Student: A histidine on one helix of the target faces this antibody's light chain. The target is a lysozyme inhibitor LprI-like N-terminal domain-containing protein from Pseudomonadota.

Its sequence is: MRLINQRFPSLSPQDIRQHYNDCDSGVTPSMKICASYHWEKEDIRLNRLYARSMEKAKEMGFETLLVQAQRAWLTYRDAVCLYEGQIGTGGGAYEGLYMLSCMETLTKERADHLAADLRE

The starting Fv is: VH: QVQLQQSGPRLVRPSQTLSLTCAISGDSVNNGSATWSWIRQSPSRGLEWLGRTTFFKKWINKYAVSVESRITVNPDTSRNQFTLQLNSVTPEDTALYYCARTDGSSDISDGFDYWGQGTLVTVSS VL: QSALTQPASVSGSPGQSITISCTGTSSDIGYFDYVHWYQQHPDKAPKVLLYEVSKRPSGVSSRFSGSKSGNTASLTISGLQAEDQADYHCQSFDSNSALVFGGGTKLTVL

Structure prediction before any mutation:
């Protein structure tokens, strides 16, 4: 879990791990840790599936198309989740929580899609 | 518009249980972005958070260490309220008791945006 | 839970600036770097004055400002006015996500 430790540099990795499941604490910083953790789990899974998808794409000669698709997806994810964070809170204090929840959902969906493609 | 209306006795004898009720209008006690807390205030100790109840897929309670052996906070969705039970009270529990809400979708983060009117509880023989 | 220390009282004259301190530990203020301030007039419930150290809710005057250094948060009131006479409370969270308040500061406007 490397990205979450970079997001909360004032806390030790041990302290951060204590809040991995504090999604309902009512305390904004610990809920952001929880949201960040659940998103990064899906990001790690996506990266593993993408590496396998890249191996398949290289064997078939279509690696550039997969790179283009993934870059377009990243741009889409970041834009949509920024938008959903704003609209879901009206720009309020939970903006980052709504954005991270969106990022988890979209990253899971992308990973599931790649996983399905690889099963065939 | 959210309103919190408190009720309960103002005089409680030592060793008895203090029970207070906070009735909610304009919101639901199972609102998943809200937390519902009890806070008390005395001249000697100021504001003191006692505990909260929160609904996120299930009911989760958290209590201050200083009272955790004696306190229960119970939500009641059918009456849209939550209650405080504080067992084995002593004169040190004499205080003005508030219920209060946080709502993470508010413009004040997890600060308390709505408070009950307050109930002054005296613990005396 | 009375982990946060505030001065019991502070006074100032109209137009002056005053600062109220709130000192905690690395297990509360210093843990999440997260502090709220409440203003409380007599016979009324507290009202959020500042949140997340220095952010102001809609409708709160820019005369109120907040800062934090290490384990100490500060509320500064500039251009002191008679209506600023009230009790002021700081609040943070500890490492277990429990709430902790300061003891409160009575501000007298002379």
């Amino acid at each position: 879990m490397r990205l979450i430790n970079q997001r909360f540099p004032s806390l030790s990795p041990q302290d951060i791990r204590q809040h991995y499941n504090d999604c309902d604490s009512g305390v904004t910083p610990s809920m952001k840790i929880c949201a960040s953790y659940h998103w990064e789990k899906e990001d790690i899974r996506l990266n593993r599936l993408y590496a396998r998808s890249m191996e398949k794409a290289k064997e078939m000669g279509f690696e550039t198309l997969l790179v283009q698709a993934q870059r377009a997806w990243l741009t889409y994810r970041d834009a949509v989740c920024l938008y959903e964070g704003q609209i879901g809170t009206g720009g309020g204090a939970y903006e980052g929580l709504y954005m991270l929840s969106c990022m988890e959902t979209l990253t899971k969906e992308r990973a599931d899609h790649l996983a399905a493609d690889l099963r065939e | 518009q959210v309103q919190l209306q408190q009720s309960g006795p103002r005089l409680v004898r030592p060793s008895q249980t203090l029970s207070l009720t906070c009735a909610i209008s304009g919101d639901s006690v199972n609102n998943g972005s809200a937390t519902w807390s009890w806070i008390r205030q005395s001249p000697s100790r100021g504001l003191e958070w006692l505990g909260r109840t929160t609904f996120f897929k299930k009911w989760i309670n958290k209590y201050a260490v200083s009272v955790e052996s004696r306190i229960t906070v119970n939500p009641d969705t059918s009456r849209n309220q939550f209650t405080l039970q504080l067992n084995s009270v002593t004169p040190e529990d004499t205080a003005l008791y508030y219920c209060a809400r946080t709502d993470g979708s508010s413009d004040i983060s997890d600060g308390f945006d709505y408070w009950g009117q307050g109930t002054l509880v005296t613990v005396s023989s | 839970q009375s982990a946060l220390t505030q001065p019991a009282s502070v006074s100032g004259s109209p137009g002056q600036s005053i600062t109220i301190s709130c000192t905690g530990t690395s297990s509360d203020i210093g843990y999440f770097d997260y502090v709220h301030w409440y203003q409380q007039h007599p016979d009324k419930a507290p009202k959020v004055l500042l949140y997340e150290v220095s952010k102001r809710p809609s409708g709160v005057s820019s005369r109120f400002s907040g800062s934090k250094s290490g384990n100490t948060a500060s509320l500064t009131i500039s251009g002191l006015q008679a209506e600023d006479q009230a009790d002021y409370h700081c609040q943070s969270f500890d490492s277990n996500s429990a709430l902790v308040f300061g003891g409160g500061t009575k501000l007298t406007v002379l």

How should I read the comparisons?

Tutor: Every structure and outcome here is computed, and none comes from an assay. H: and L: mark the antibody's heavy and light chains, unprefixed residues are the target's, and numbering is sequential along each chain. Each design is compared with the baseline, the best one so far.

Student: Rate H:D110H: does it help, hurt, or leave binding alone?

Tutor: It hurts predicted binding, so the baseline stays. In CDR-H3, H:Asp110 hydrogen-bonds to both the backbone and side chain of Thr28. A bulkier histidine may fit poorly there, but the design has no reliable pose to confirm that.

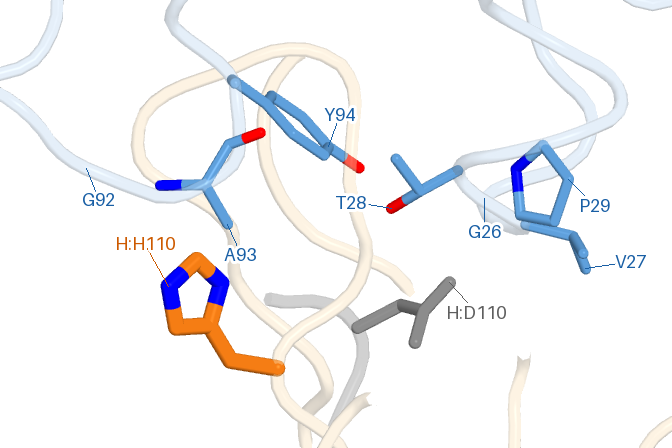
H:D110H laid onto the baseline's pose near Val27, Thr28 and Ala93, with the old side chain gray, the new one orange and target residues blue. Dashes in these pictures mark polar contacts in a single prediction; only those that persist from model to model count as bonds in the text.

Student: Is L:Y34G better, worse, or the same as the baseline?

Tutor: Worse, by prediction. L:Tyr34 in CDR-L1 hydrogen-bonds to Thr28 and rests against it and Pro29. Glycine has no side chain for either job, which probably explains the loss, though its pose is uncertain.

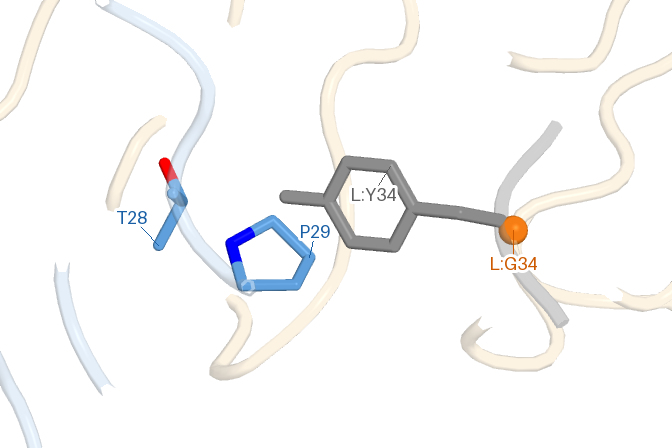
L:Y34G beside Thr28 and Pro29.

Student: Should L:F93L be considered a gain-of-binding edit?

Tutor: Yes, it is predicted to gain binding, and it enters the baseline. In CDR-L3, L:Phe93 touches Val27, whereas leucine reaches both Val27 and Pro29. Elsewhere, H:Ser106 gains a backbone hydrogen bond with Ala93, and L:Ser97 loses contact with Val27. A branched side chain may fit this small hydrophobic patch better than a flat ring.

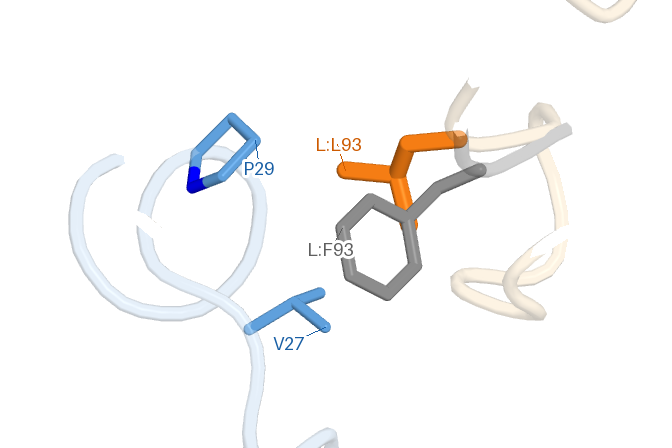
L:F93L beside Val27 and Pro29.

Student: How does L:F32S rate?

Tutor: It hurts predicted binding badly. L:Phe32 in CDR-L1 lies against Leu11, Pro29 and the histidine you mention, His19. Small, polar serine presumably leaves that surface uncovered, and the design cannot be placed with confidence.

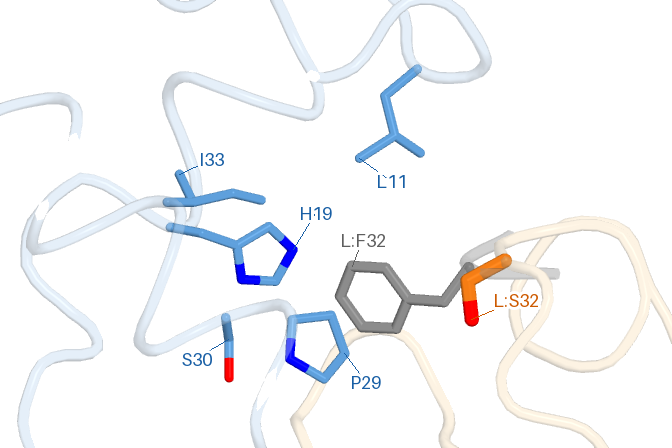
L:F32S laid onto the baseline's pose near Leu11, His19 and Pro29.

Student: How does L:F32I compare with the baseline?

Tutor: It is predicted to be far worse, so L:Phe32 stays. Again no dependable pose emerges. Since isoleucine is hydrophobic too, the patch formed by Leu11, His19 and Pro29 seems to need the ring's reach or flat shape.

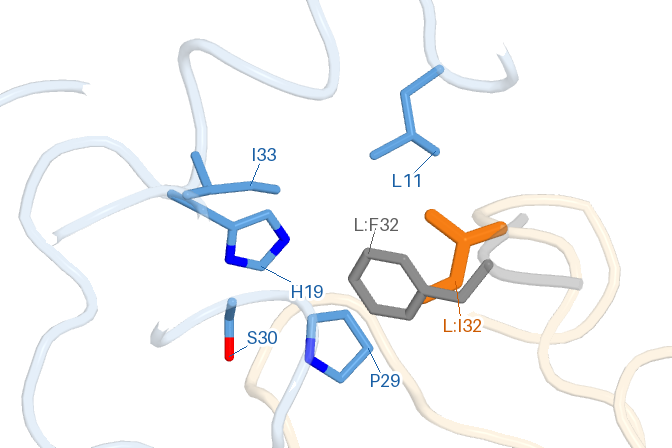
L:F32I with Leu11, His19, Pro29, Ser30 and Ile33.

Student: Does H:D110S gain binding?

Tutor: No, predicted binding is about the same, and H:Asp110 stays. Serine gives up the Thr28 hydrogen bonds and Val27 packing, and makes no lasting contact. Backbone bonds from H:Gly104 to Tyr94 and H:Ser106 to Ala93 also go, as does L:Tyr34's contact with Pro29. In exchange, H:Asp107 forms a salt bridge with Arg7, H:Thr54 hydrogen-bonds to Tyr94, and H:Ser33 meets Gly92. Perhaps serine allows a compensating rearrangement that histidine does not.

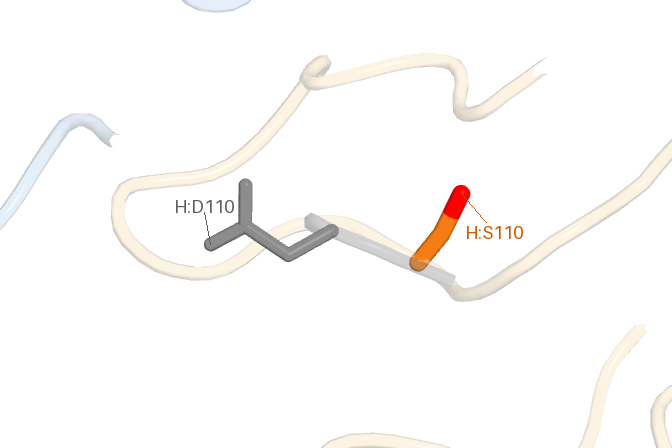
H:D110S with the old binder laid onto the new pose and no target residue near enough to draw.

Student: Does L:Y31I help, hurt, or do neither?

Tutor: It hurts greatly in the predictions. L:Tyr31 in CDR-L1 sits against Leu11, Asp15 and His19, and hydrogen-bonds to His19. Isoleucine has neither ring nor hydroxyl, a likely cause, although its own contacts cannot be read reliably.

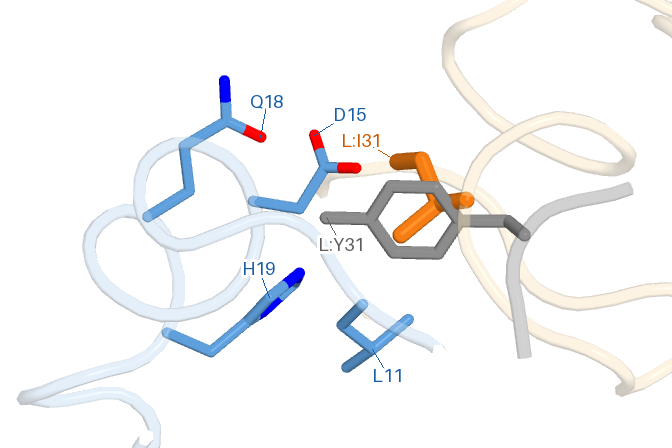
L:Y31I with Leu11, Asp15, Gln18 and His19.

Student: Is H:F56R better, worse, or the same?

Tutor: Better, as modelled, and it is carried forward. In the baseline, H:Phe56 of CDR-H2 touches Tyr98. Arginine instead lies along Asp24 and Tyr94 and hydrogen-bonds to Tyr94. H:Thr35 also gains contact with Gly26, while H:Ser106 loses its bond to Ala93. A long, positive hydrogen-bond donor plausibly suits this spot near an aspartate, though no salt bridge appears.

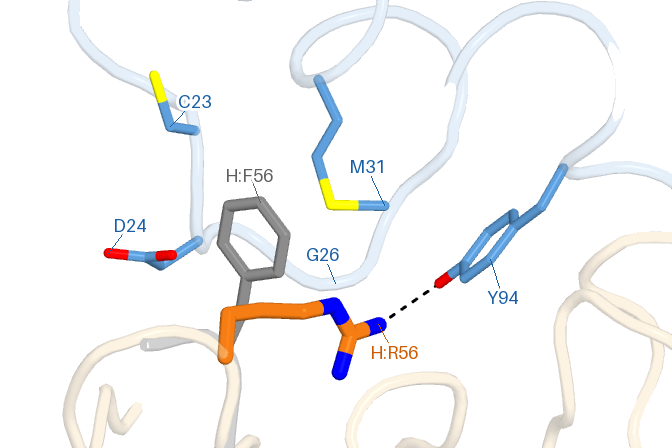
H:F56R near Asp24, Met31 and Tyr94, with the old binder laid onto the new pose.

Student: Would you call L:Y31N a gain-of-binding edit?

Tutor: No, it is predicted to lose a great deal of binding, and it has no trustworthy pose. Asparagine can form hydrogen bonds but is probably too short to span Leu11, Asp15 and His19. Neither a polar nor an aliphatic substitute matches L:Tyr31, which stays.

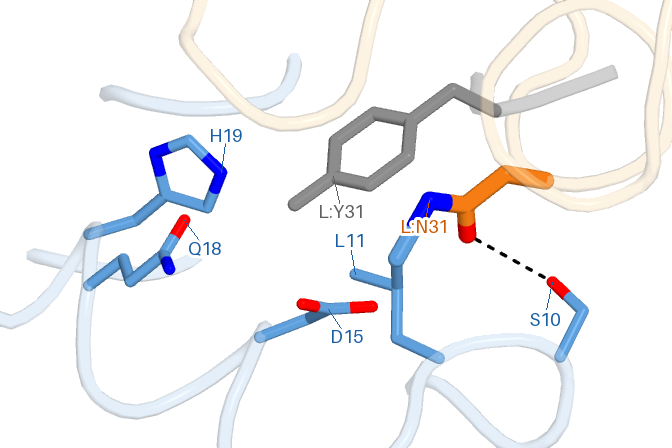
L:Y31N with Ser10, Leu11, Asp15, Gln18 and His19.

Student: How would you rate H:S109G?

Tutor: It helps predicted binding and joins the baseline. Serine and glycine both only graze Ala93 from CDR-H3, but H:Ser106 regains its backbone hydrogen bond with that residue. The benefit may be indirect, with glycine's flexibility letting the loop settle.

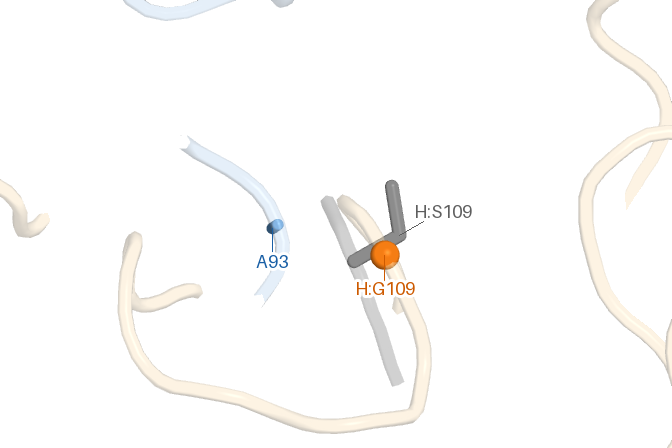
H:S109G beside Ala93.

Student: Where does H:G104N stand against the baseline?

Tutor: It is predicted to bind worse. H:Gly104 in CDR-H3 bonds backbone to backbone with Ala93 and Tyr94, while asparagine merely leans on Tyr94. H:Arg56 loses its hydrogen bond to Tyr94, and H:Ser33 its packing there. H:Thr35 trades packing for a hydrogen bond at Gly26, H:Thr54 meets Gly26, and H:Arg56 meets Met31, apparently without making up the loss. A side chain here seems to disrupt the backbone pairing.

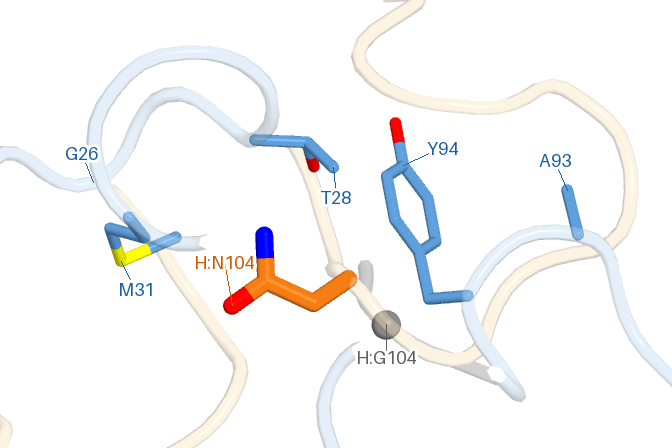
H:G104N with Gly26, Met31, Ala93 and Tyr94.

Student: Does L:S97L count as a gain?

Tutor: Yes, computed binding improves, and the edit is kept. L:Ser97 in CDR-L3 makes a hydrogen bond to Ser30. Leucine gives that up but nestles against His19, Asp22, Val27 and Ser30. Filling this space probably outweighs the lost bond.

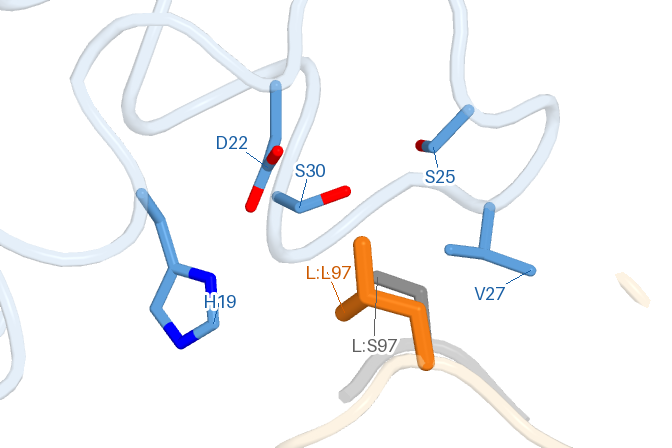
L:S97L with His19, Asp22, Val27 and Ser30.

Student: Is L:S95R helpful, harmful, or neutral?

Tutor: Neutral in the predictions, so it is not kept. L:Ser95 in CDR-L3 hardly reaches His19, whereas arginine forms a salt bridge with Asp15 and a hydrogen bond to Gln18. These may only repay the cost of shedding water and ordering a long side chain.

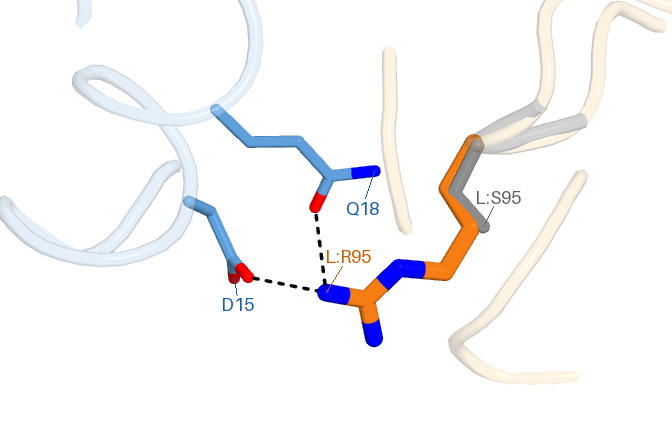
L:S95R beside Asp15 and Gln18.

Student: Is H:G109D better than the baseline, worse, or level?

Tutor: Worse, as computed, so H:Gly109 stays. Aspartate presses on Ala93, which glycine only brushes, and H:Gly104 loses its backbone bond to Ala93. As glycine outranks both serine and aspartate, the loop may sit best without a side chain here.

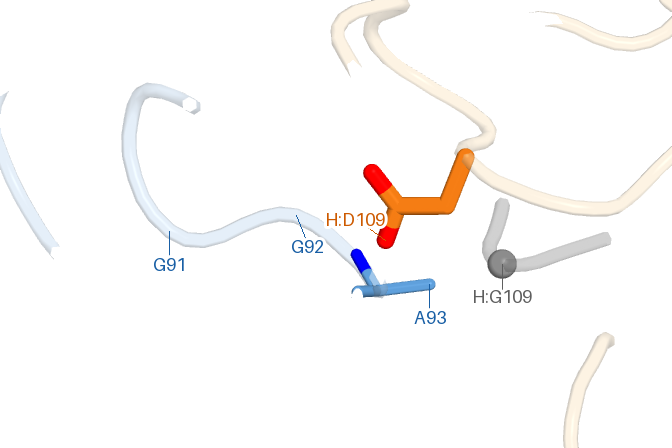
H:G109D beside Gly91, Gly92 and Ala93.

Student: Should L:S95Q be considered a gain?

Tutor: No, predicted binding is neutral, and L:Ser95 remains. A glancing contact with His19 gives way to a hydrogen bond from glutamine's backbone to Gln18. With serine, arginine and glutamine about level, this side chain seems to matter little.

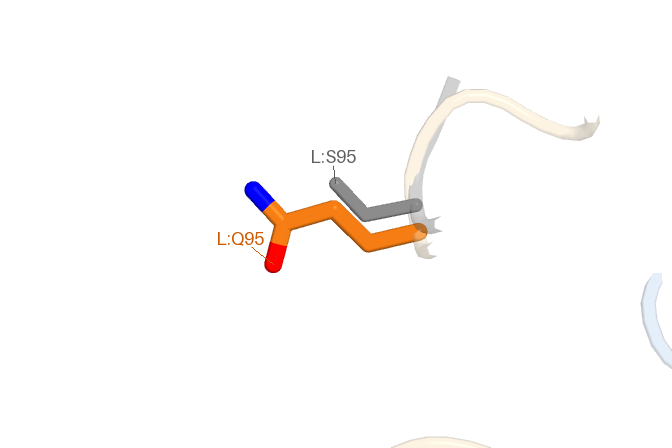
L:S95Q, with no target residue close enough to show.

Student: What is your rating of H:I60K?

Tutor: Neutral by prediction, so the baseline holds. Both side chains rest against Asp24 from CDR-H2. Lysine forms no salt bridge, so placing opposite charges near each other need not pay.

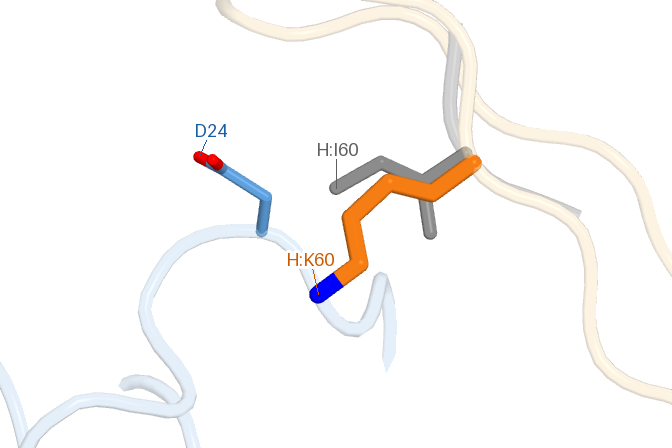
H:I60K beside Asp24.

Student: Which design comes out best overall?

Tutor: The one carrying H:F56R+H:S109G+L:F93L+L:S97L. It is predicted to bind far better than the start, and its interface is modelled with confidence.

Its sequence is: VH: QVQLQQSGPRLVRPSQTLSLTCAISGDSVNNGSATWSWIRQSPSRGLEWLGRTTFRKKWINKYAVSVESRITVNPDTSRNQFTLQLNSVTPEDTALYYCARTDGSSDIGDGFDYWGQGTLVTVSS VL: QSALTQPASVSGSPGQSITISCTGTSSDIGYFDYVHWYQQHPDKAPKVLLYEVSKRPSGVSSRFSGSKSGNTASLTISGLQAEDQADYHCQSLDSNLALVFGGGTKLTVL

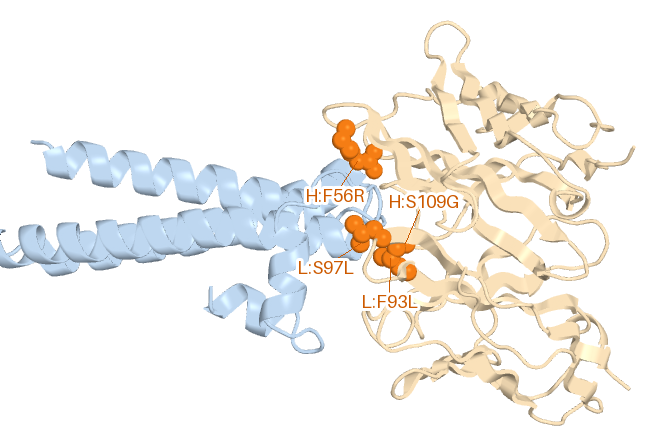
The whole final complex, with the target pale blue, the binder pale orange and the side chains that differ from the start as orange spheres.

Student: So what does this target want from a binder?

Tutor: On the light chain, the predictions favor aromatic rings at L:Tyr31 and L:Phe32 over Leu11 and His19, with L:Tyr34 against Pro29. They also favor the branched hydrophobic side chains of L:Leu93 and L:Leu97 around Val27.

On the heavy chain, they favor H:Arg56 reaching Asp24 and Tyr94, plus H:Gly104 and H:Gly109, which seem to let CDR-H3 pair with the backbone of Ala93 and Tyr94. H:Asp110 holds Thr28, though serine there does about as well. H:Arg52 bonds to the backbone of Ser25, but no edit tests it.

The predictions argue against removing the CDR-L1 rings, adding side chains at those two glycines, or replacing H:Asp110 with histidine. Extra positive charge in place of L:Ser95 or H:Ile60 brings no expected gain.